# Reading a binding surface: mutations in a minibinder for a glyoxalase-family protein

The target is a protein of the glyoxalase/bleomycin resistance protein/dioxygenase family, and the sequence below may be one domain of it.

Target sequence: MKRFHIALAVANLDVSIDDYSRRLGQPPSAVVPGQYAMWRTDLLNFSINEKPEQAGQLRHVGFEDDFVDGYSSSVDVNGLEWELFSAAEQDRRIVGTYGVPVKR

The site is mostly a sheet surface. Its strands supply Lys2, Arg3, Phe4, Ile6, Leu8, Leu44, Phe46, Val61, Phe63, Leu80 and Trp82. Helical Tyr20, Arg23 and Leu24 lie to one side, and loop residues Leu43, Leu58 and Asn78 complete it. The surface is largely greasy and partly aromatic, with positive charge at Lys2, Arg3 and Arg23.

The binder is a 79-residue minibinder that meets this site with helix 3, helix 4 and the loop between them.

Starting design: SYLYSVMTPRQRAFLIAARNREYRRIKEEGFSEEDIEEILKTAFENLEYVVKVLGIPVNDKTLPVFEAFVEVMVDNLIQ

Structures and outcomes alike are computed, by a model that scores predicted interfaces; nothing here is measured. Each variant is built on the current lead, which is the starting design at first. A variant predicted to bind better becomes the new lead; otherwise its mutations are dropped.

## L54F and P64A

Problem: Leu54 sits on helix 3 of the binder, against target Tyr20, Leu24 and Phe46. Pro64, on helix 4, only grazes Trp82. How does the variant carrying L54F and P64A compare with the current lead in affinity for the target?

Solution: It is predicted to fall far short. The model no longer places either new side chain reliably, so the contacts of Leu54 cannot be counted on. Phenylalanine is bulkier than leucine and may not fit among those three residues, though P64A could share the blame.

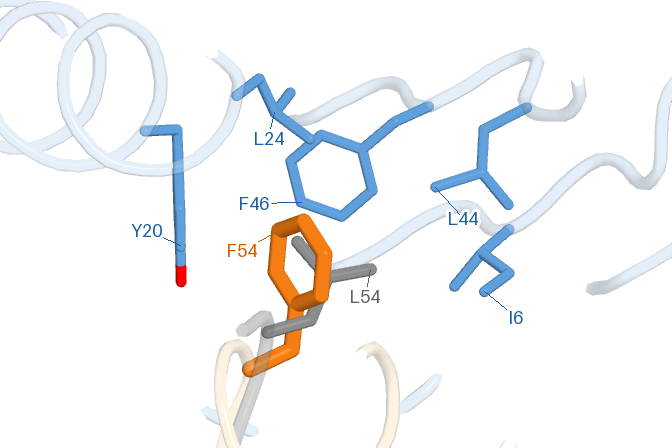
Close-up of L54F near target Ile6, Tyr20, Leu24, Leu44 and Phe46, with the old side chain in gray, the new one in orange and the target's residues in blue. Only one of the repeated predictions is pictured each time, with dashes for its possible hydrogen bonds; only those that persist from model to model count as bonds in the text.

## N46L and V50A

Problem: Both residues are on helix 3. Asn46 rests against target Leu43, and Val50 against target Leu44. What consequence do N46L and V50A have for binding?

Solution: Binding becomes much weaker, by prediction. Neither replacement has a dependable position in the model. Alanine is smaller than valine and offers Leu44 less surface, which may contribute. Leucine opposite Leu43 looks reasonable on polarity alone, so the contacts do not explain what N46L does.

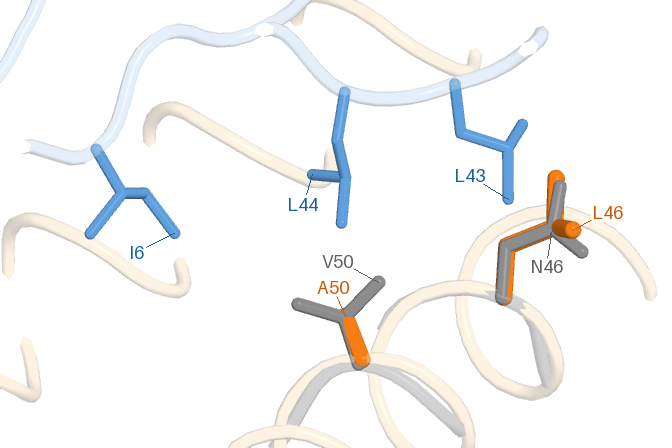
Close-up of V50A and N46L with target Ile6, Leu43 and Leu44.

## V50A and F69Y

Problem: V50A returns, now beside F69Y. Phe69 is on helix 4 and packs against target Phe4. Describe how this variant binds compared with the current lead.

Solution: It is predicted to bind more weakly, a plain loss. Ala50 has no lasting contact with the target, whereas Val50 touches Leu44. Tyr69 keeps Phe4 and adds Leu44, and the side chain of the binder's Tyr49 gains a hydrogen bond to the backbone of Arg23. The likeliest reason for the loss is the smaller side chain at position 50, but the pair does not prove it.

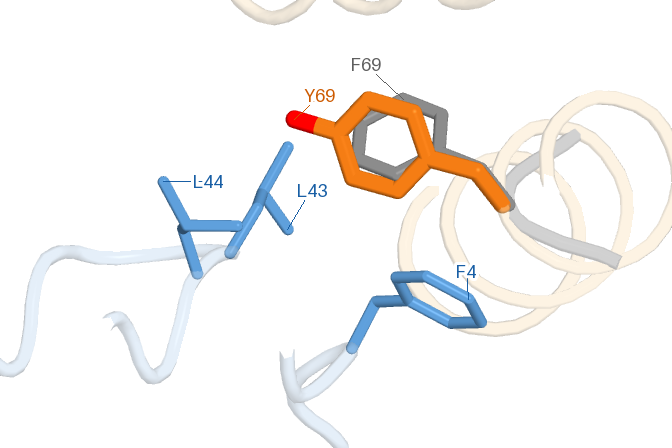
Close-up of F69Y with target Phe4, Leu43 and Leu44.

## Y49I and I56Y

Problem: Tyr49, on helix 3, lightly touches target Arg23 and Leu43. Ile56, in the loop, lightly touches target Ile6. In terms of binding, is the variant with Y49I and I56Y an improvement or a regression?

Solution: A large regression, according to the model. Neither new side chain is placed with confidence. The original contacts are so slight that they do not account for a drop of this size, and the two mutations cannot be separated.

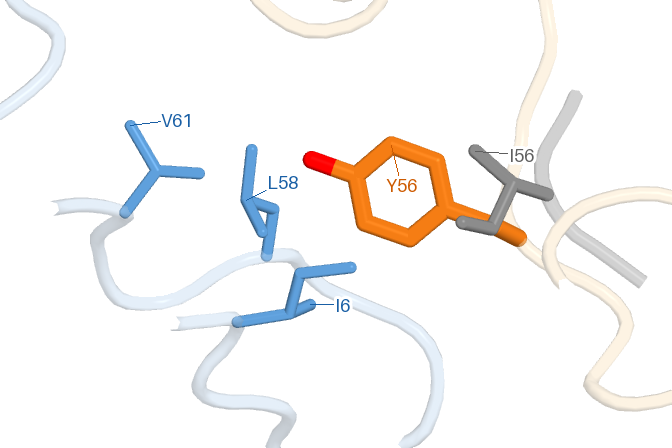
Close-up of I56Y with target Ile6, Leu58 and Val61.

## V65Q and F69S

Problem: Both residues face the target from helix 4. Val65 packs against Phe4, Val61 and Trp82, and Phe69 against Phe4. Say what V65Q and F69S do to the interaction.

Solution: They are predicted to loosen it severely. No trustworthy placement remains for either side chain. Both mutations put a polar group where a greasy one met greasy or aromatic target residues, which probably costs favorable packing.

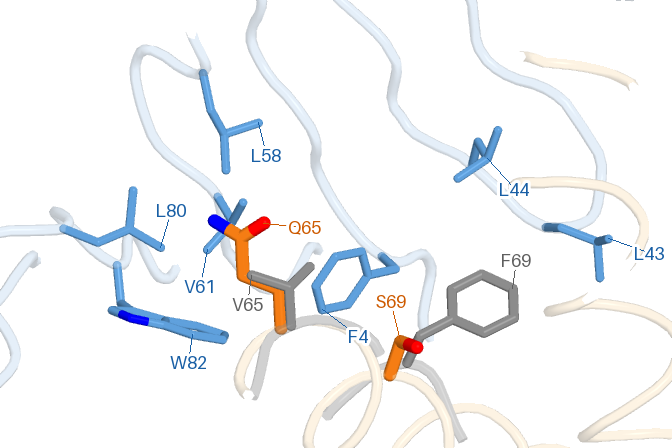
Close-up of V65Q and F69S, laid onto the earlier design's pose, with target Phe4, Leu43, Leu44, Leu58, Val61, Leu80 and Trp82.

## F69M and N76F

Problem: Phe69 packs against target Phe4. Asn76, further along helix 4, packs on target Lys2, and its side chain hydrogen-bonds to that residue's backbone. How does the variant with F69M and N76F compare with the current lead in affinity?

Solution: It falls far short in the prediction. Both new side chains are modelled without confidence. Methionine is greasy but has no ring to set against Phe4, and phenylalanine cannot make the side-chain hydrogen bond of Asn76. Either change may matter.

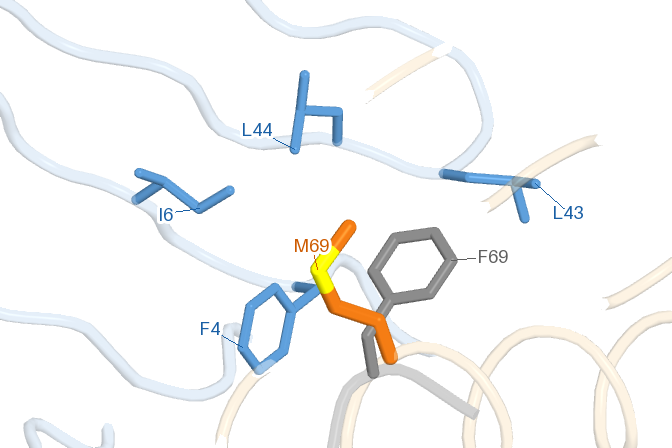
Close-up of F69M with target Phe4, Ile6, Leu43 and Leu44.

## K52A and V53R

Problem: These neighbors are on helix 3. Lys52 barely reaches target Arg23, while Val53 packs on Arg23 and hydrogen-bonds to it through its own backbone. What consequence do K52A and V53R have for binding?

Solution: Binding is predicted to become much weaker. The model gives no reliable position for Ala52 or Arg53. A plausible reason is that V53R brings a positive charge towards the positive charge of Arg23, and like charges repel.

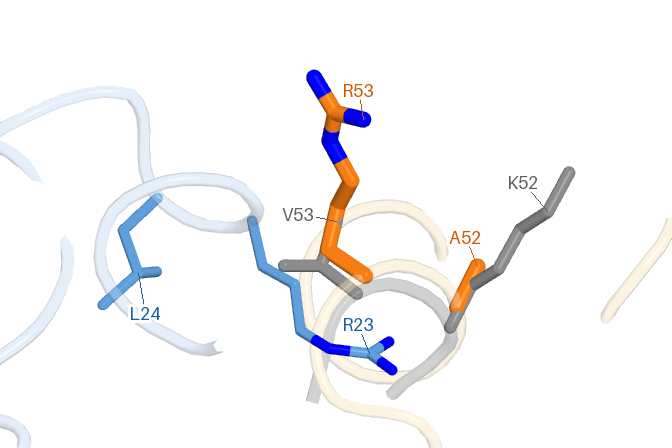
Close-up of V53R and K52A with target Arg23 and Leu24.

## L54N and K61E

Problem: Leu54 lies against target Tyr20, Leu24 and Phe46. Lys61, in the loop before helix 4, packs on target Leu80. Describe how the variant with L54N and K61E binds compared with the current lead.

Solution: It is expected to bind far more weakly. Neither replacement settles into a dependable pose. Asparagine is polar and suits the greasy surroundings of position 54 poorly, a likely part of the loss. The share due to K61E is unknown.

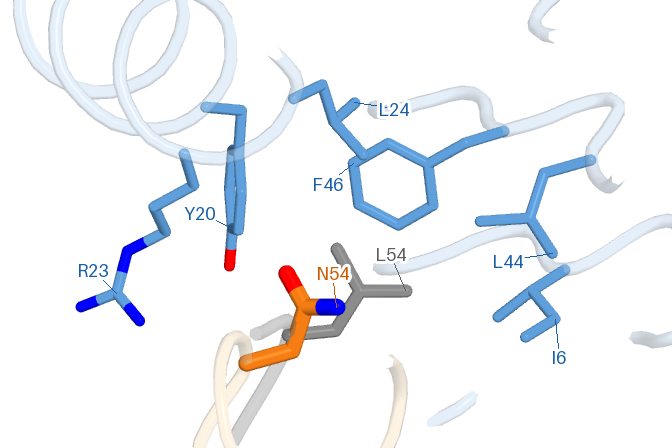
Close-up of L54N, laid onto the earlier design's pose, with target Ile6, Tyr20, Arg23, Leu24, Leu44 and Phe46.

## N46I and P64I

Problem: Asn46 packs against target Leu43 from helix 3, and Pro64 brushes target Trp82 from helix 4. Is the variant with N46I and P64I an improvement or a regression?

Solution: It is a large predicted regression. Both isoleucines lack a confident placement. As with N46L, a greasy residue facing Leu43 sounds suitable but comes out badly in company with another mutation. The contacts give no clear reason.

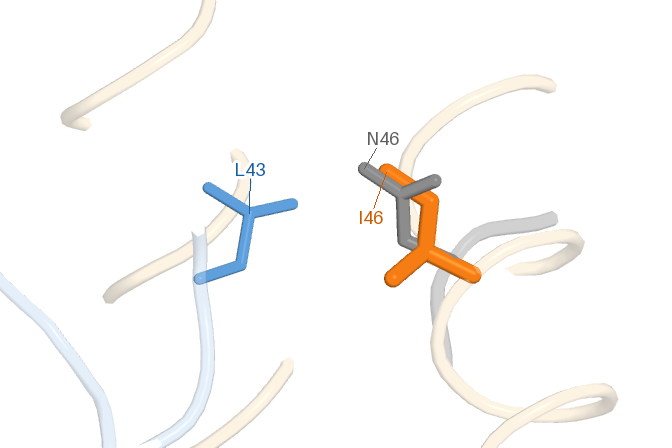
Close-up of N46I with target Leu43.

## K61F and V72F

Problem: Lys61 is the loop residue on target Leu80. Val72, on helix 4, packs against target Lys2 and Phe63. Say what K61F and V72F do to the interaction.

Solution: They are predicted to tighten it greatly, and the variant becomes the current lead, with Phe61 and Phe72 carried forward. Phe72 now reaches Lys2, Arg3, Phe4 and Phe63, while Phe61 packs on Asn78. Ile56 gains Leu8. There are losses too: Ala68 leaves Phe63, Asp75 gives up its salt bridge with Lys2, and the Asn76 side chain loses its hydrogen bond to the Lys2 backbone. The larger aromatic surface at position 72 probably outweighs these, but the two mutations are not separated.

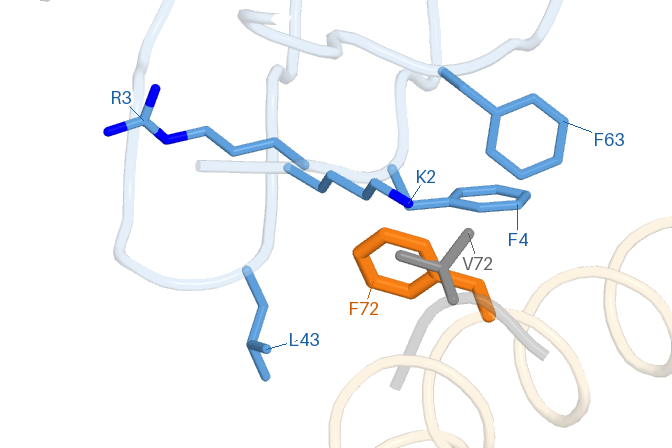
Close-up of V72F with target Lys2, Arg3, Phe4, Leu43 and Phe63.

## P64E and A68G

Problem: In this lead, Pro64 lightly touches target Asn78 and Trp82, and Ala68 packs on Phe4 and Trp82. Both are on helix 4. How does the variant with P64E and A68G compare with the current lead in affinity?

Solution: By prediction, it falls far short. Glu64 gains a hydrogen bond to Asn78 but lies close to target Asp76, also negative. Gly68 keeps only faint contacts. Elsewhere, Phe61 leaves Asn78, Val65 leaves Phe4, and Ile56 trades Leu8 for Ile6. Charge repulsion and lost side-chain surface are both reasonable causes.

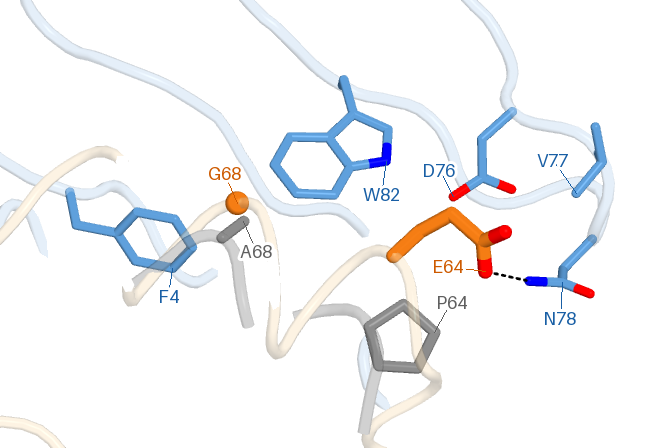
Close-up of P64E and A68G with target Phe4, Asp76, Val77, Asn78 and Trp82.

## V65W and F69Y

Problem: Val65 packs on target Phe4, Val61 and Trp82, and Phe69 on Phe4. What consequence do V65W and F69Y have for binding?

Solution: Binding becomes much weaker in the model, and neither new side chain is positioned reliably. Tryptophan is far larger than valine and may simply be too big for this spot. The part played by F69Y is not isolated.

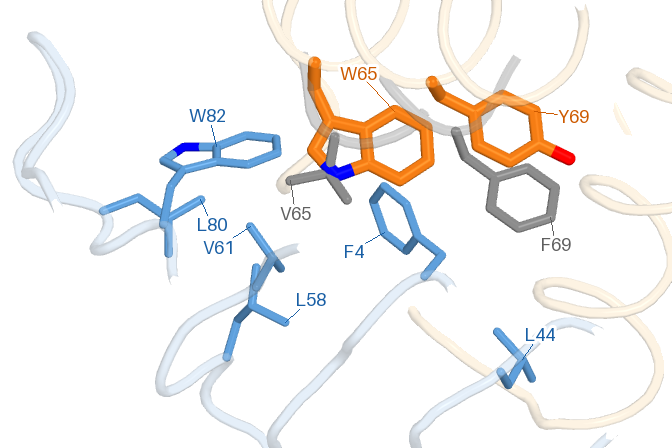
Close-up of V65W and F69Y, laid onto the earlier design's pose, with target Phe4, Leu44, Leu58, Val61, Leu80 and Trp82.

## D60G and F69E

Problem: Asp60, in the loop, just touches target Asn78. Phe69 packs on target Phe4. Describe how the variant with D60G and F69E binds compared with the current lead.

Solution: It is predicted to bind far more weakly, with no firm placement for either residue. F69E sets a charged side chain against aromatic Phe4, a poor match in polarity and a likely contributor. What D60G adds cannot be told.

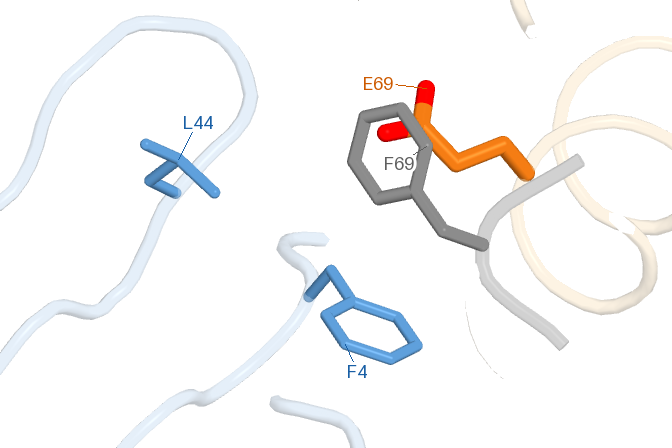
Close-up of F69E, laid onto the earlier design's pose, with target Phe4 and Leu44.

## L54D and V65A

Problem: Leu54 sits among target Tyr20, Leu24 and Phe46 on the helix 3 side. Val65 meets Phe4, Val61 and Trp82 from helix 4. Is the variant with L54D and V65A an improvement or a regression?

Solution: The model calls it a large regression. Both original sets of contacts lose their dependable replacements. Aspartate brings a charge to greasy surroundings, and alanine offers less surface than valine; either could hurt.

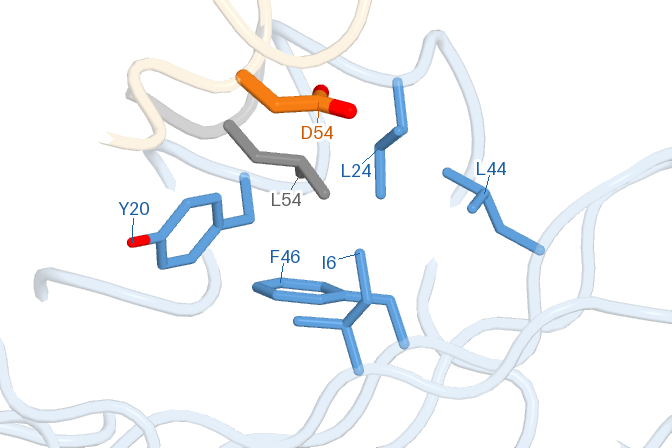
Close-up of L54D, laid onto the earlier design's pose, with target Ile6, Tyr20, Leu24, Leu44 and Phe46.

## V53T and I56L

Problem: Val53 packs on target Arg23 and hydrogen-bonds to it through its backbone. Ile56 packs on target Leu8. Say what V53T and I56L do to the interaction.

Solution: Nothing notable; the predicted interaction holds, and the current lead stays. Thr53 keeps both contacts with Arg23. Leu56 moves from Leu8 to Ile6, while Pro57 picks up Leu8, Phe61 swaps Asn78 for Leu58, and Phe69 gains Ile6. Val65 loses Phe4 and Phe72 loses Phe63. Gains and losses may roughly cancel.

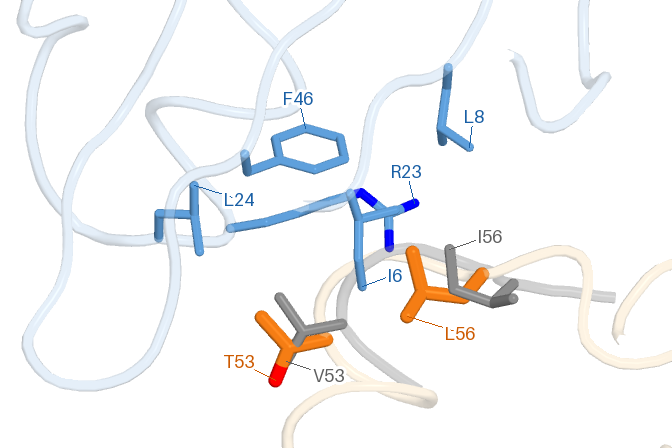
Close-up of V53T and I56L with target Ile6, Leu8, Arg23, Leu24 and Phe46.

## A68F and N76Y

Problem: Ala68 packs on target Phe4 and Trp82, and Asn76 now only skims Lys2. Both are on helix 4. How does the variant with A68F and N76Y compare with the current lead in affinity?

Solution: It is predicted to fall far short, and both aromatic side chains are placed without confidence. Phenylalanine is much larger than alanine and may be too bulky beside Phe4 and Trp82. N76Y may also contribute.

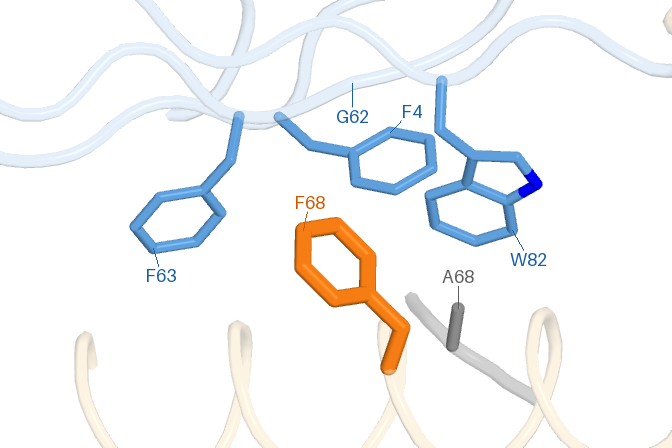
Close-up of A68F with target Phe4, Gly62, Phe63 and Trp82.

## I56L and P57K

Problem: Both residues are in the loop. Ile56 packs on target Leu8, while its neighbor Pro57 has no lasting contact. What consequence do I56L and P57K have for binding?

Solution: Binding is predicted to become stronger, a plain gain. The variant becomes the current lead, so Leu56 and Lys57 are carried forward with Phe61 and Phe72. Leu56 still packs on Leu8, Lys57 makes no steady contact, and Leu54 loses Leu24. These contacts do not explain the gain, and neither mutation can be credited alone.

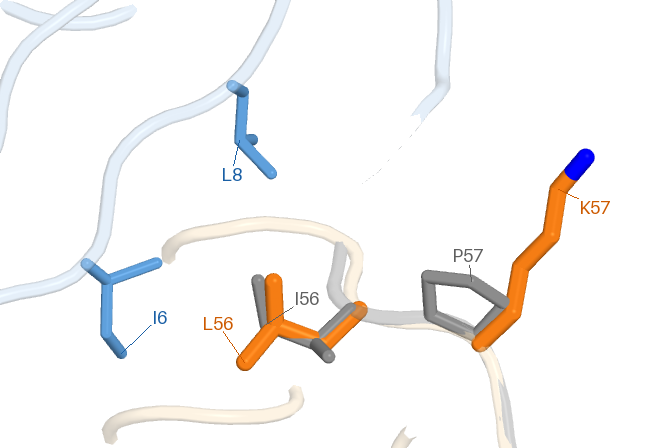
Close-up of I56L and P57K with target Ile6 and Leu8.

## Y49W and V53T

Problem: On helix 3, Tyr49 lightly touches target Arg23 and Leu24. Val53 packs on the same two residues and keeps its backbone hydrogen bond to Arg23. Describe how the variant with Y49W and V53T binds compared with the current lead.

Solution: It is predicted to bind about as well, so the lead is unchanged. Trp49 adds only a faint touch on Leu44, and Thr53 retains every contact of Val53. Threonine is close to valine in size, which fits the small effect.

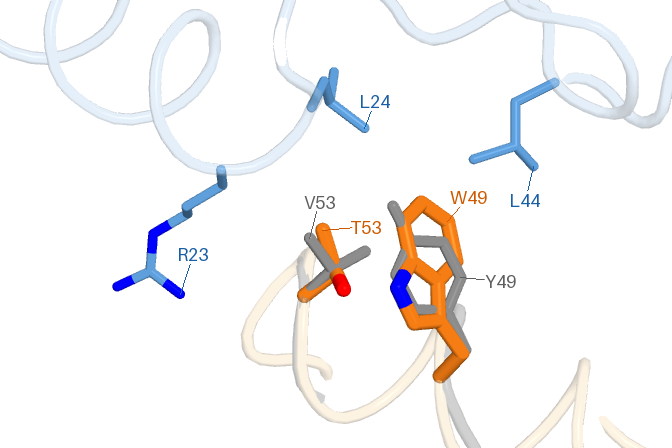
Close-up of V53T and Y49W with target Arg23, Leu24 and Leu44.

## Q11E and V53T

Problem: Gln11 is on helix 2, without a steady contact with the target. Val53 holds Arg23 and Leu24 from helix 3. In terms of binding, is the variant with Q11E and V53T an improvement or a regression?

Solution: Neither; it is predicted to perform on par. Glu11 remains free of steady contacts, and Thr53 again keeps the packing and the backbone hydrogen bond. With the interface preserved, little change is the natural expectation.

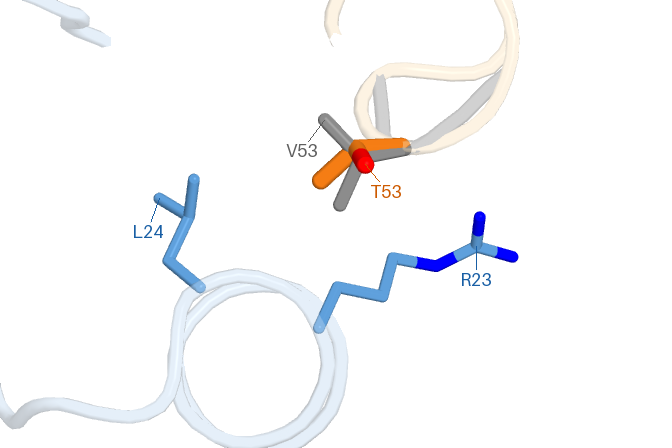
Close-up of V53T with target Arg23 and Leu24.

## The best design

The overall best is the lead carrying K61F, V72F, I56L and P57K. It is predicted to bind far better than the starting design, and its modelled interface is confident.

Final design: SYLYSVMTPRQRAFLIAARNREYRRIKEEGFSEEDIEEILKTAFENLEYVVKVLGLKVNDFTLPVFEAFVEFMVDNLIQ

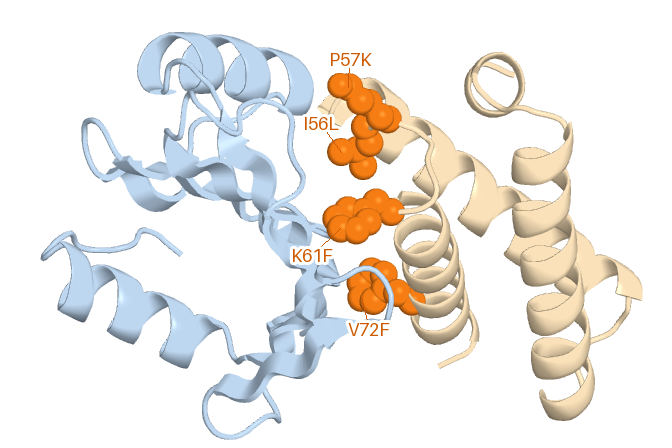
The whole final complex, with the target in pale blue, the binder in pale orange and the side chains that differ from the start as orange spheres.

## What this target wants from a binder

The predictions favor greasy side chains of the right size on two helices. On helix 3, position 54 favors leucine against Tyr20 and Phe46: phenylalanine, asparagine and aspartate all appear in much weaker variants. Position 50 favors valine over alanine, for contact with Leu44. Position 53 accepts valine or threonine, which keep the backbone hydrogen bond to Arg23; arginine there is best avoided. Asn46 is best kept, though the reason is unclear.

On helix 4, position 65 favors valine between Phe4, Val61 and Trp82, since alanine, glutamine and tryptophan all accompany large losses. Position 68 favors alanine, with glycine perhaps too small and phenylalanine perhaps too large. Position 69 favors phenylalanine against Phe4; polar, charged and methionine replacements all occur in weaker variants. Phenylalanine at 72 spreads over Lys2, Arg3, Phe4 and Phe63, and in the loop phenylalanine at 61 packs on Asn78 and Leu80. Those two are supported only as a pair.

Leucine at 56 with lysine at 57 is also favored as a pair. Pro64 is best left alone, above all not made negative near Asp76. Since nearly every variant combines two mutations, most of these lessons remain likely rather than settled.